# Side-chain swaps in a nanobody against a Cellvibrionales protein

The target is a virulence factor domain-containing protein from Cellvibrionales bacteria, and the sequence used here may cover just one of its domains.

Target sequence: MQKIEVFWRDIPAQILVKSGRVRGKVLLTHRFQAAIDRAAMRAGKGSSDDYLQDWRRVTSTIEGEGSPQALAQQFADAVEAAYSDADIKQLVAAKGLRVASA

The binding site spans helices and strands. The helical part includes the target's Gln33, Asp37, Ala40, Met41, Ser48, Tyr51 and Leu52, with a loop running from Lys45 to Ser47. The strands contribute hydrophobic side chains such as Val6, Leu27 and Trp55, the polar Gln14, and the basic Lys18, Arg23, Lys25 and Arg57.

The binder is a 120-residue nanobody with three binding loops, CDR1, CDR2 and CDR3.

Starting sequence: QVQLQESGGGLVQPGGSLRLSCTASESNVLVLDYGWYRQISGKERELVARIIGGKLFIDYSDSVKGRFTITRDNTKNTVYLQMNSLKRGDTAVYYCNAYPIGESGIPEIWGQGTQVTVSS

A model of the two together, with the target as the first chain:
Amino acid sequence: MQKIEVFWRDIPAQILVKSGRVRGKVLLTHRFQAAIDRAAMRAGKGSSDDYLQDWRRVTSTIEGEGSPQALAQQFADAVEAAYSDADIKQLVAAKGLRVASA
Amino acid sequence: QVQLQESGGGLVQPGGSLRLSCTASESNVLVLDYGWYRQISGKERELVARIIGGKLFIDYSDSVKGRFTITRDNTKNTVYLQMNSLKRGDTAVYYCNAYPIGESGIPEIWGQGTQVTVSS
């Protein structure tokens, strides 16, 4: 199985899990979507082309039990739990870029 | 594959209103940008309105500014065009487009269009 993490710069947005033709997809909650908008504004990414260029994916091979949708939800829940509102505020202030690994 | 389905076109009197809708075929797809374009008979397709990100940037053509409003509802993967104070010059086929994030790219996709006719 593969996990695909979708980011705008370093701000997470979506988790996908795929196994063969089966897909699970989970969007992160509104605070992440709003953070991406705010970070893009700070970065001067007001045009469609500039905004679209910074979307990226991280793909990894995973092992797990359950459906791709259930796994995608578990990974999304873990991301939601790992990011405080203060962490998101810091990402926004840094224009969507992680300043340093914790 | 994500497809767009448009609705809300039709015949309306000058000064009237219509609301167009465009829904992405998958409920859990992340759509990055939406746009509305129109093709007036005998002219090239032109931008009407677009919304980048959640509401990062909203752009209107000068001919519709103040009369049309683009909005999106991410829970329904739907973009709307509220068209007020319609004029005969707004008669056109209206197309939505979208940029859904794919597994390997960000393809641009188009609806098939919906006719808007403003006539008395």

Residues are numbered sequentially along each chain, not by an antibody convention. All structures and effects described here come from computation, with outcomes judged by interface scores rather than by experiment. Each candidate is made from the best design so far and compared with it.

## 1. G102R

The swap G102R in CDR3 sharply reduces predicted binding. The binder's Gly102 makes a backbone hydrogen bond to the target's Arg57, whereas the arginine variant has no reliable modelled placement. A long, positive side chain may be hard to fit beside a target arginine, though crowding and repulsion cannot be told apart here. Glycine stays.

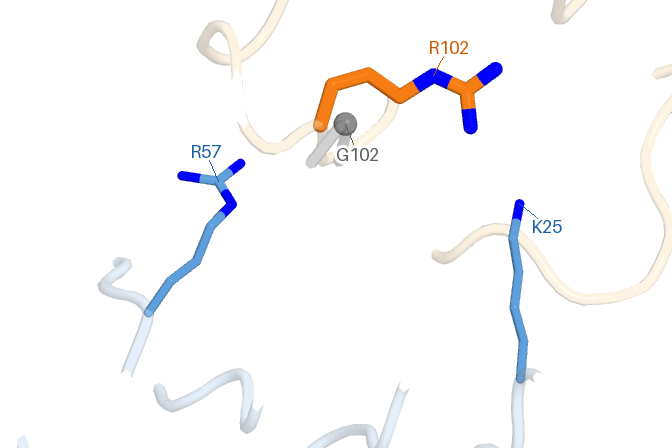
G102R laid onto the earlier pose near target Lys25 and Arg57, with the old side chain in gray, the new one in orange and target residues in blue. The close-ups each come from a single predicted structure, whose polar contacts are dashed; only those that persist from model to model count as bonds in the text.

## 2. N28W

With N28W in CDR1, predicted affinity falls. The binder's Asn28 rests against the target's Lys25 and hydrogen-bonds through its backbone to Gln14. Tryptophan gives up both and leans on the target's Arg23 instead. The large ring seems to gain its new contact at the cost of a more useful backbone bond, and the swap is dropped.

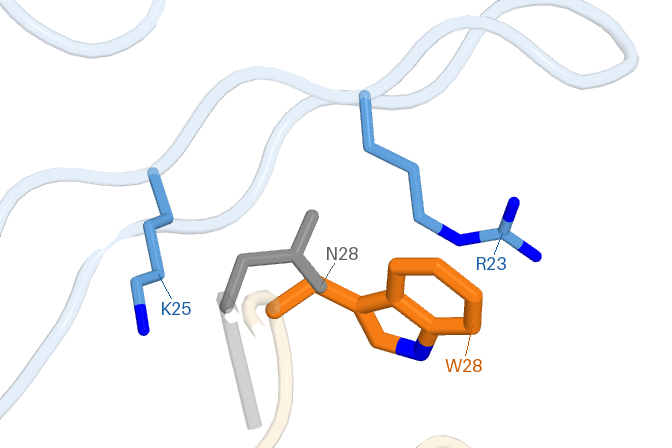
N28W near target Arg23 and Lys25, with the old binder laid onto the new pose.

## 3. G102L

G102L is far inferior by the score. Where the binder's Gly102 bonds to the target's Arg57, leucine leaves the complex without a dependable pose. Leucine is uncharged, so repulsion alone cannot account for the trouble at this position, and size becomes the likelier cause. The swap is discarded.

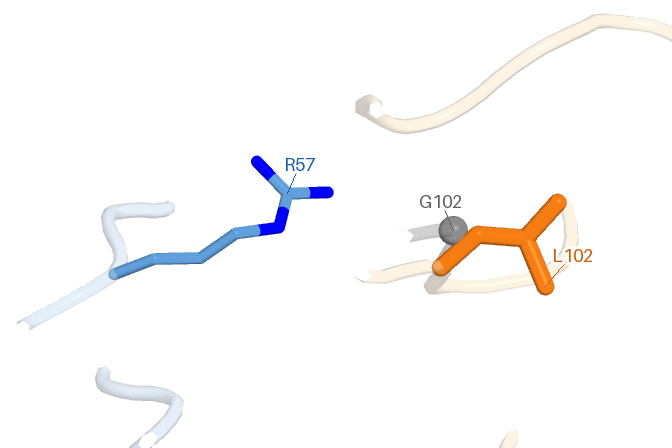
G102L laid onto the earlier pose beside target Arg57.

## 4. G102K

Predicted affinity drops steeply with G102K. Again the modelled complex becomes uncertain, and the backbone bond to the target's Arg57 cannot be confirmed. Lysine is flexible, but like arginine and leucine it extends well beyond the backbone, which suggests that this spot has little room for long side chains. The starting design remains the best so far.

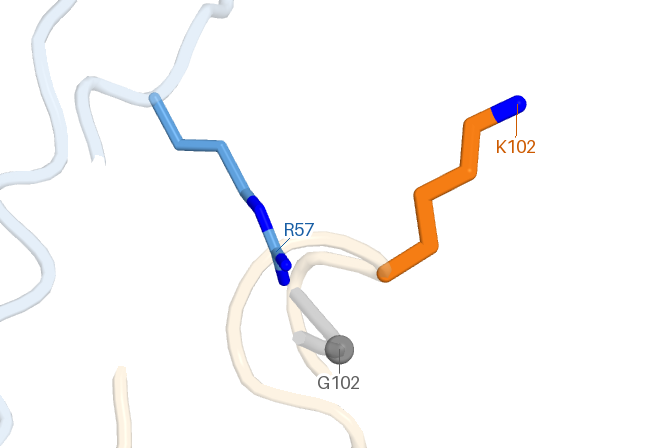
G102K beside target Arg57.

## 5. G54S

The CDR2 swap G54S reduces predicted binding. Both glycine and serine make a backbone hydrogen bond to Asp37 on the target's helix, and the added hydroxyl finds no partner on the target. The contacts do not explain the decline, and serine is not kept.

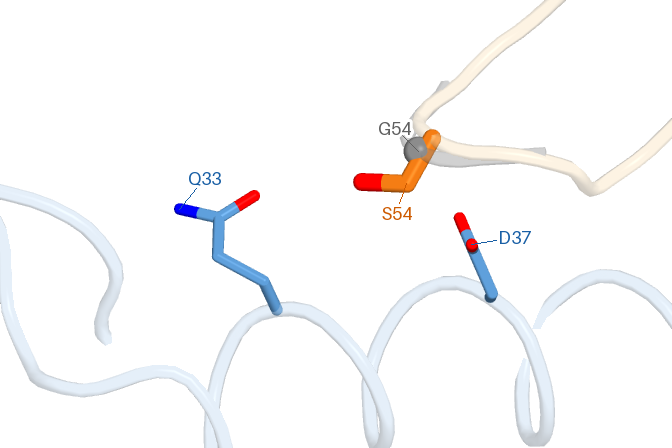
G54S near target Gln33 and Asp37.

## 6. L30F

For L30F in CDR1, predicted binding is greatly reduced. The binder's Leu30 nestles among the target's Gln14, Leu27 and Trp55, but with phenylalanine no trustworthy pose emerges. Both side chains are hydrophobic, so the difference probably lies in shape: a rigid, flat ring may not fit a space that suits branched leucine. Leucine is retained.

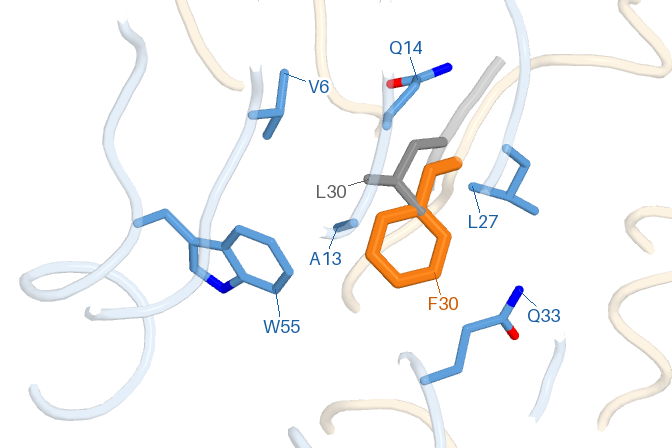
L30F among target Val6, Gln14, Leu27 and Trp55.

## 7. I52G/G102S/I106F

The candidate I52G/G102S/I106F is far inferior by the score. Beforehand, the binder's Ile52 in CDR2 lies against the target's Ser48 and Tyr51, while in CDR3 Gly102 bonds to Arg57 and Ile106 covers Leu52. The variant cannot be placed with confidence. Stripping away one hydrophobic side chain or enlarging another could each do harm, but no single swap can be blamed. None is carried forward.

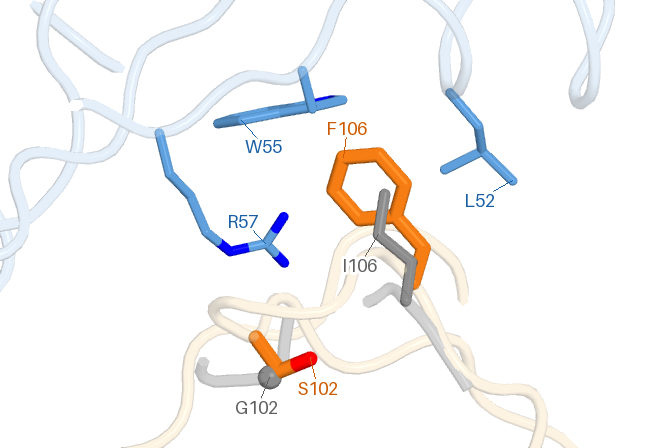
I106F and G102S laid onto the earlier pose near target Leu52, Trp55 and Arg57.

## 8. N28A/L32F/E103D

Predicted affinity falls a long way with N28A/L32F/E103D, and the binding pose becomes uncertain. Besides Asn28, this alters the binder's Leu32, which sits against the target's Leu52 and Trp55, and Glu103, which forms salt bridges with Lys18 and Arg23. Phenylalanine might crowd the hydrophobic patch, and aspartate keeps the charge but has less reach. These possibilities remain unseparated, and the set is discarded.

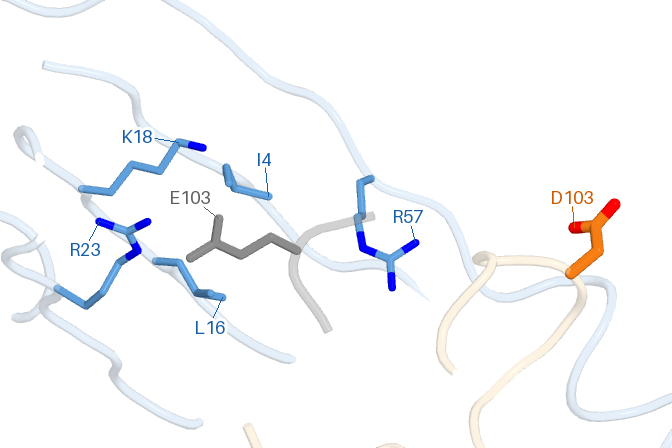
E103D laid onto the earlier pose near target Ile4, Lys18, Arg23 and Arg57.

## 9. R50K/E103M/S104R

R50K/E103M/S104R brings a large reduction in predicted binding, with no reliable pose. In the starting design, the binder's Arg50 in CDR2 only grazes the target's Ser48, and Ser104 in CDR3 only grazes Arg57. Glu103 is much more involved, and neutral methionine cannot replace its salt bridges to the target's Lys18 and Arg23. That makes E103M a plausible suspect, though it is not tested alone. All three swaps are dropped.

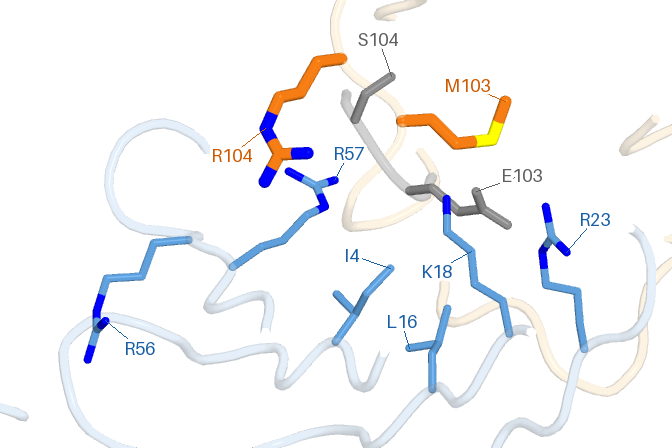
E103M and S104R laid onto the earlier pose near target Lys18, Arg23 and Arg57.

## 10. I52V

With I52V in CDR2, predicted binding is improved. Valine lies against the target's Ser48 and Tyr51 just as isoleucine does, keeping the branched, hydrophobic character with one carbon fewer. Since the partners are the same, the contacts offer no clear reason for the gain. This candidate becomes the best design so far.

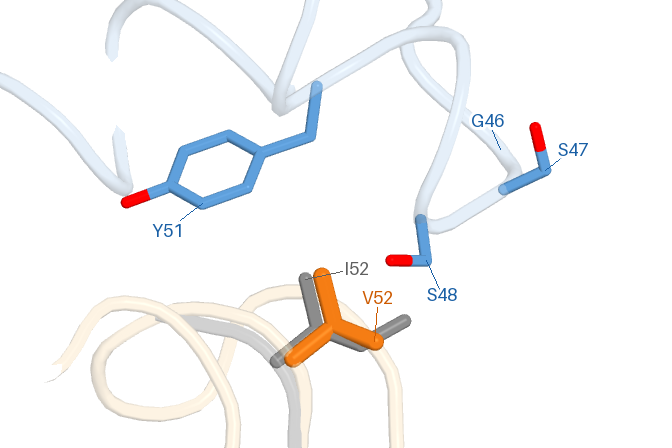
I52V near target Gly46, Ser47, Ser48 and Tyr51.

## 11. G54L

Predicted affinity rises with G54L. Leucine preserves the backbone hydrogen bond to the target's Asp37 and lays its side chain against Gln33 and Asp37. Elsewhere, the binder's Leu56 gains a backbone bond and side-chain contact with Asp37, and Tyr99 gains contact with the target's Leu52.

Even polar residues have carbon-rich stems that a nonpolar side chain can cover. Leucine is long enough to do so, which may be why it helps where the small, polar serine does not. It joins Val52 in the best design so far.

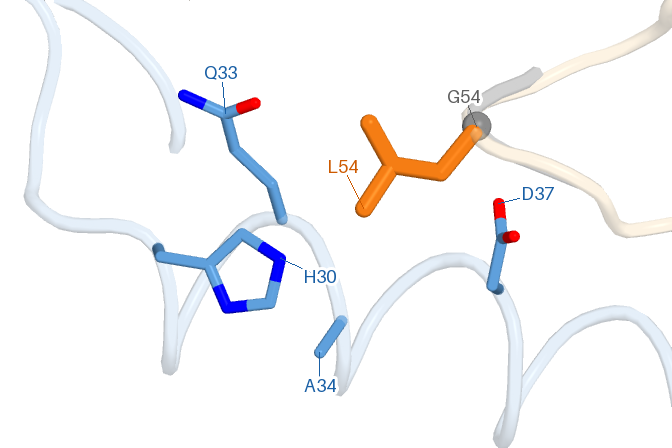
G54L beside target His30, Gln33, Ala34 and Asp37.

## 12. G53T/S104G/G105Y

By the score, G53T/S104G/G105Y is far inferior. The binder's Gly53 in CDR2 brushes the target's Asp37 and Tyr51. In CDR3, Ser104 lightly meets Arg57, and Gly105 makes a backbone hydrogen bond to it. After the swaps, the pose is too uncertain to read. Glycines allow close approaches and unusual backbone angles, so replacing either could disturb a loop, but the cause is unresolved. The set is not kept.

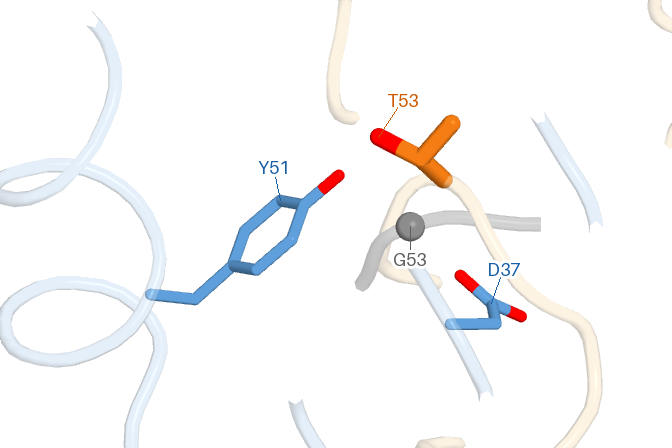
G53T laid onto the earlier pose near target Asp37 and Tyr51.

## 13. E26D

E26D in CDR1 leaves predicted binding essentially unchanged. Aspartate maintains the salt bridge that glutamate makes with the target's Lys25, although the binder's Asn28 loses a hydrogen bond to the backbone of that lysine. Either acid appears able to reach this flexible partner. With nothing gained, Glu26 stays.

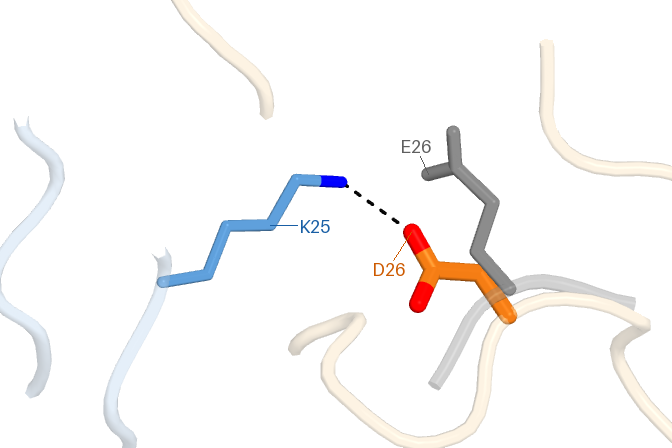
E26D beside target Lys25.

## 14. N28G/D33I/G102T

The candidate N28G/D33I/G102T is superior by the score. In CDR1, Gly28 retains the backbone bond to the target's Gln14 while giving up the asparagine's contacts with Lys25. Ile33 trades the aspartate's hydrogen bond to Ser48 for nonpolar contact with the target's Ser48 and Leu52. In CDR3, Thr102 keeps the backbone bond to Arg57. Elsewhere, the binder's Val52 loses touch with Ser48, and Glu103 no longer lies against Ile4 and Arg23, though its salt bridges persist.

Placing a hydrophobic residue beside the target's Leu52 is a reasonable source of the gain, but no swap is isolated. Threonine does show that position 102 need not be glycine: a compact side chain can fit, at least in this combination. All three swaps enter the best design so far.

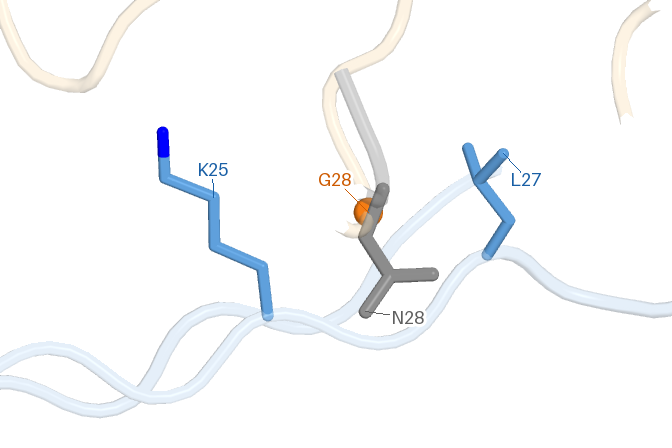
N28G near target Lys25 and Leu27.

## 15. V52I

Predicted affinity holds about level with the reversal V52I. Valine now contacts only the target's Tyr51, while isoleucine also reaches Ser47 and Ser48. The binder's Ile33 gains contact with Tyr51, but its Phe57 loses contact with Ser47. These shifts may offset one another, and the earlier advantage of valine seems to depend on the surrounding residues. Val52 remains.

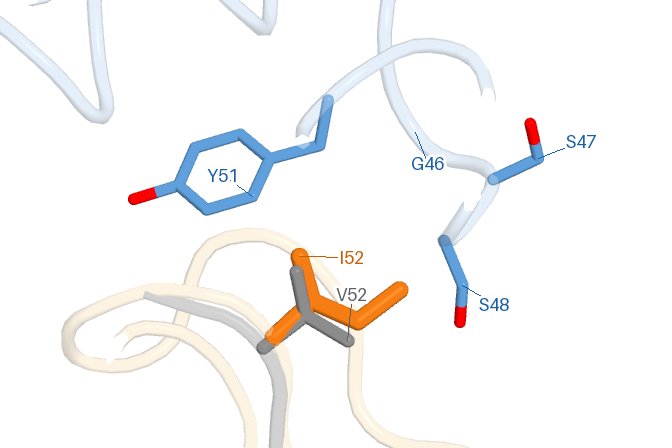
V52I beside target Gly46, Ser47, Ser48 and Tyr51.

## 16. I33F/L56E/F57P

With I33F/L56E/F57P, predicted binding is strongly reduced. Phe33 still meets the target's Leu52 but exchanges Ser48 for Tyr51. The larger losses are in CDR2. The binder's Leu56 bonds through its backbone to Asp37 and fits among Asp37, Ala40, Met41 and Tyr51, whereas glutamate only skims Asp37 and Met41. The binder's Phe57 covers the target's Gly46 and Ser47, whereas proline makes no consistent contact. Hydrogen bonds from the binder's Lys55 to Asp37 and from its framework Asn74 to Gln33 also disappear.

An acid is a poor chemical match for a largely hydrophobic patch bordered by aspartate, and proline restricts the backbone. Either could loosen CDR2, though their shares are unknown. The set is discarded.

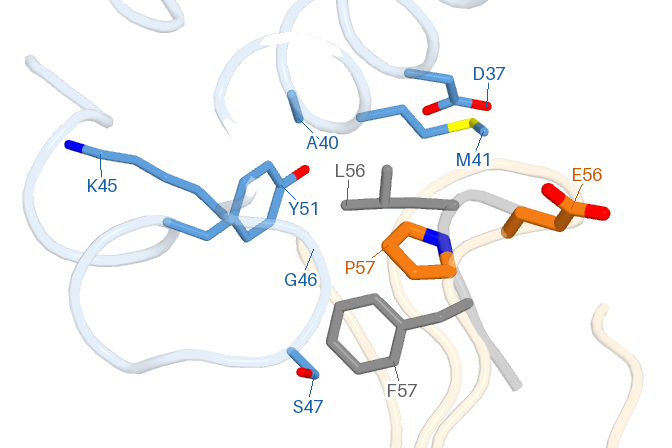
L56E and F57P near target Asp37, Ala40, Met41, Gly46, Ser47 and Tyr51.

## 17. K55R

K55R in CDR2 is about equal by the score. Lysine and arginine both bond to the target's Asp37 through the backbone, and neither forms a salt bridge with it. Exchanging similar side chains would be expected to matter little when the main chain makes the contact. Lys55 is kept.

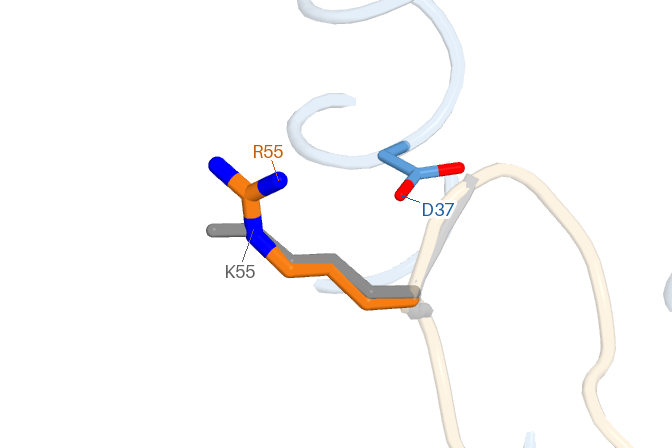
K55R beside target Asp37.

## 18. S104R

For S104R in CDR3, predicted binding is effectively unchanged. Arginine, like serine, makes only glancing contact with the target's Arg57. The binder's Glu103 regains close contact with Ile4 and Arg23 but loses its salt bridge to Lys18, perhaps an even trade. This tolerance suggests that S104R alone did not cause the decline in candidate 9, although the background differs. Ser104 stays.

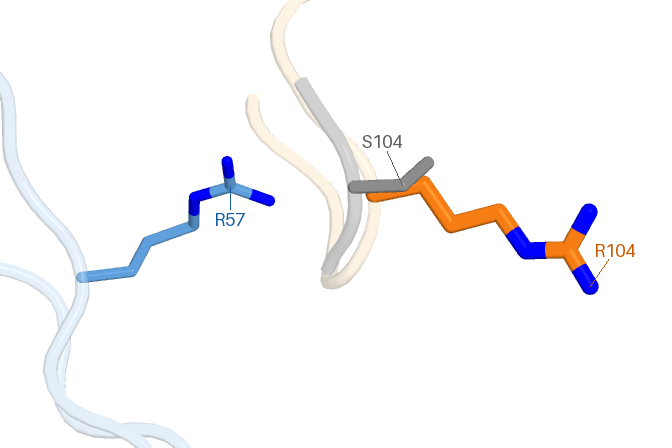
S104R beside target Arg57.

## The resulting design

The best design overall is candidate 14, which carries N28G/D33I/I52V/G54L/G102T relative to the start. It is far superior to the starting design by the score, and its interface is predicted with confidence.

Final sequence: QVQLQESGGGLVQPGGSLRLSCTASESGVLVLIYGWYRQISGKERELVARIVGLKLFIDYSDSVKGRFTITRDNTKNTVYLQMNSLKRGDTAVYYCNAYPITESGIPEIWGQGTQVTVSS

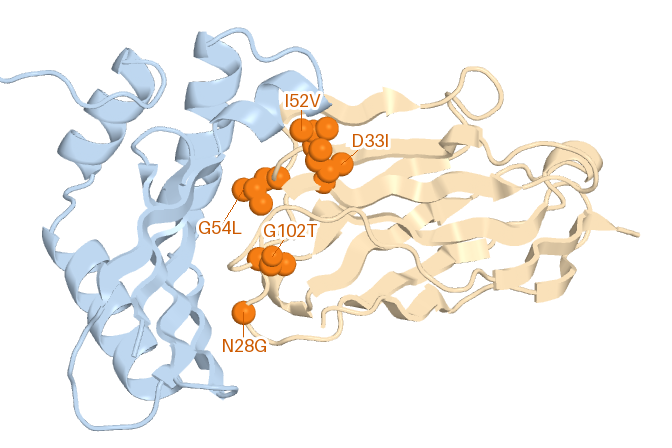
The whole final complex, with the target in pale blue, the binder in pale orange and the side chains that differ from the start as orange spheres.

## What this target wants from a binder

The predictions favor branched hydrophobic side chains over the target's Trp55 and Leu52. The binder's Leu30, Leu32, Ile33 and Ile101 cover this area, helped by Tyr99. Along the helix bearing Asp37, they favor leucines at binder positions 54 and 56, with backbone bonds to Asp37 from positions 54 through 56. Nearby, valine or isoleucine at 52 meets the target's Tyr51, and Phe57 covers the Gly46–Ser47 loop.

The target's basic residues pair with acids in the models: glutamate or aspartate at binder position 26 for Lys25, and glutamate at 103 for Lys18 and Arg23. Positions 28 and 102 supply backbone bonds to Gln14 and Arg57 and appear best kept compact. Positions 55 and 104 both accept arginine without predicted benefit.

The predictions argue against arginine, lysine or leucine at 102, tryptophan at 28, phenylalanine at 30 and serine at 54. More tentatively, since the evidence comes from combined swaps, they discourage an acid at 56, proline at 57, replacing Glu103, and adding bulk at Gly53 or Gly105.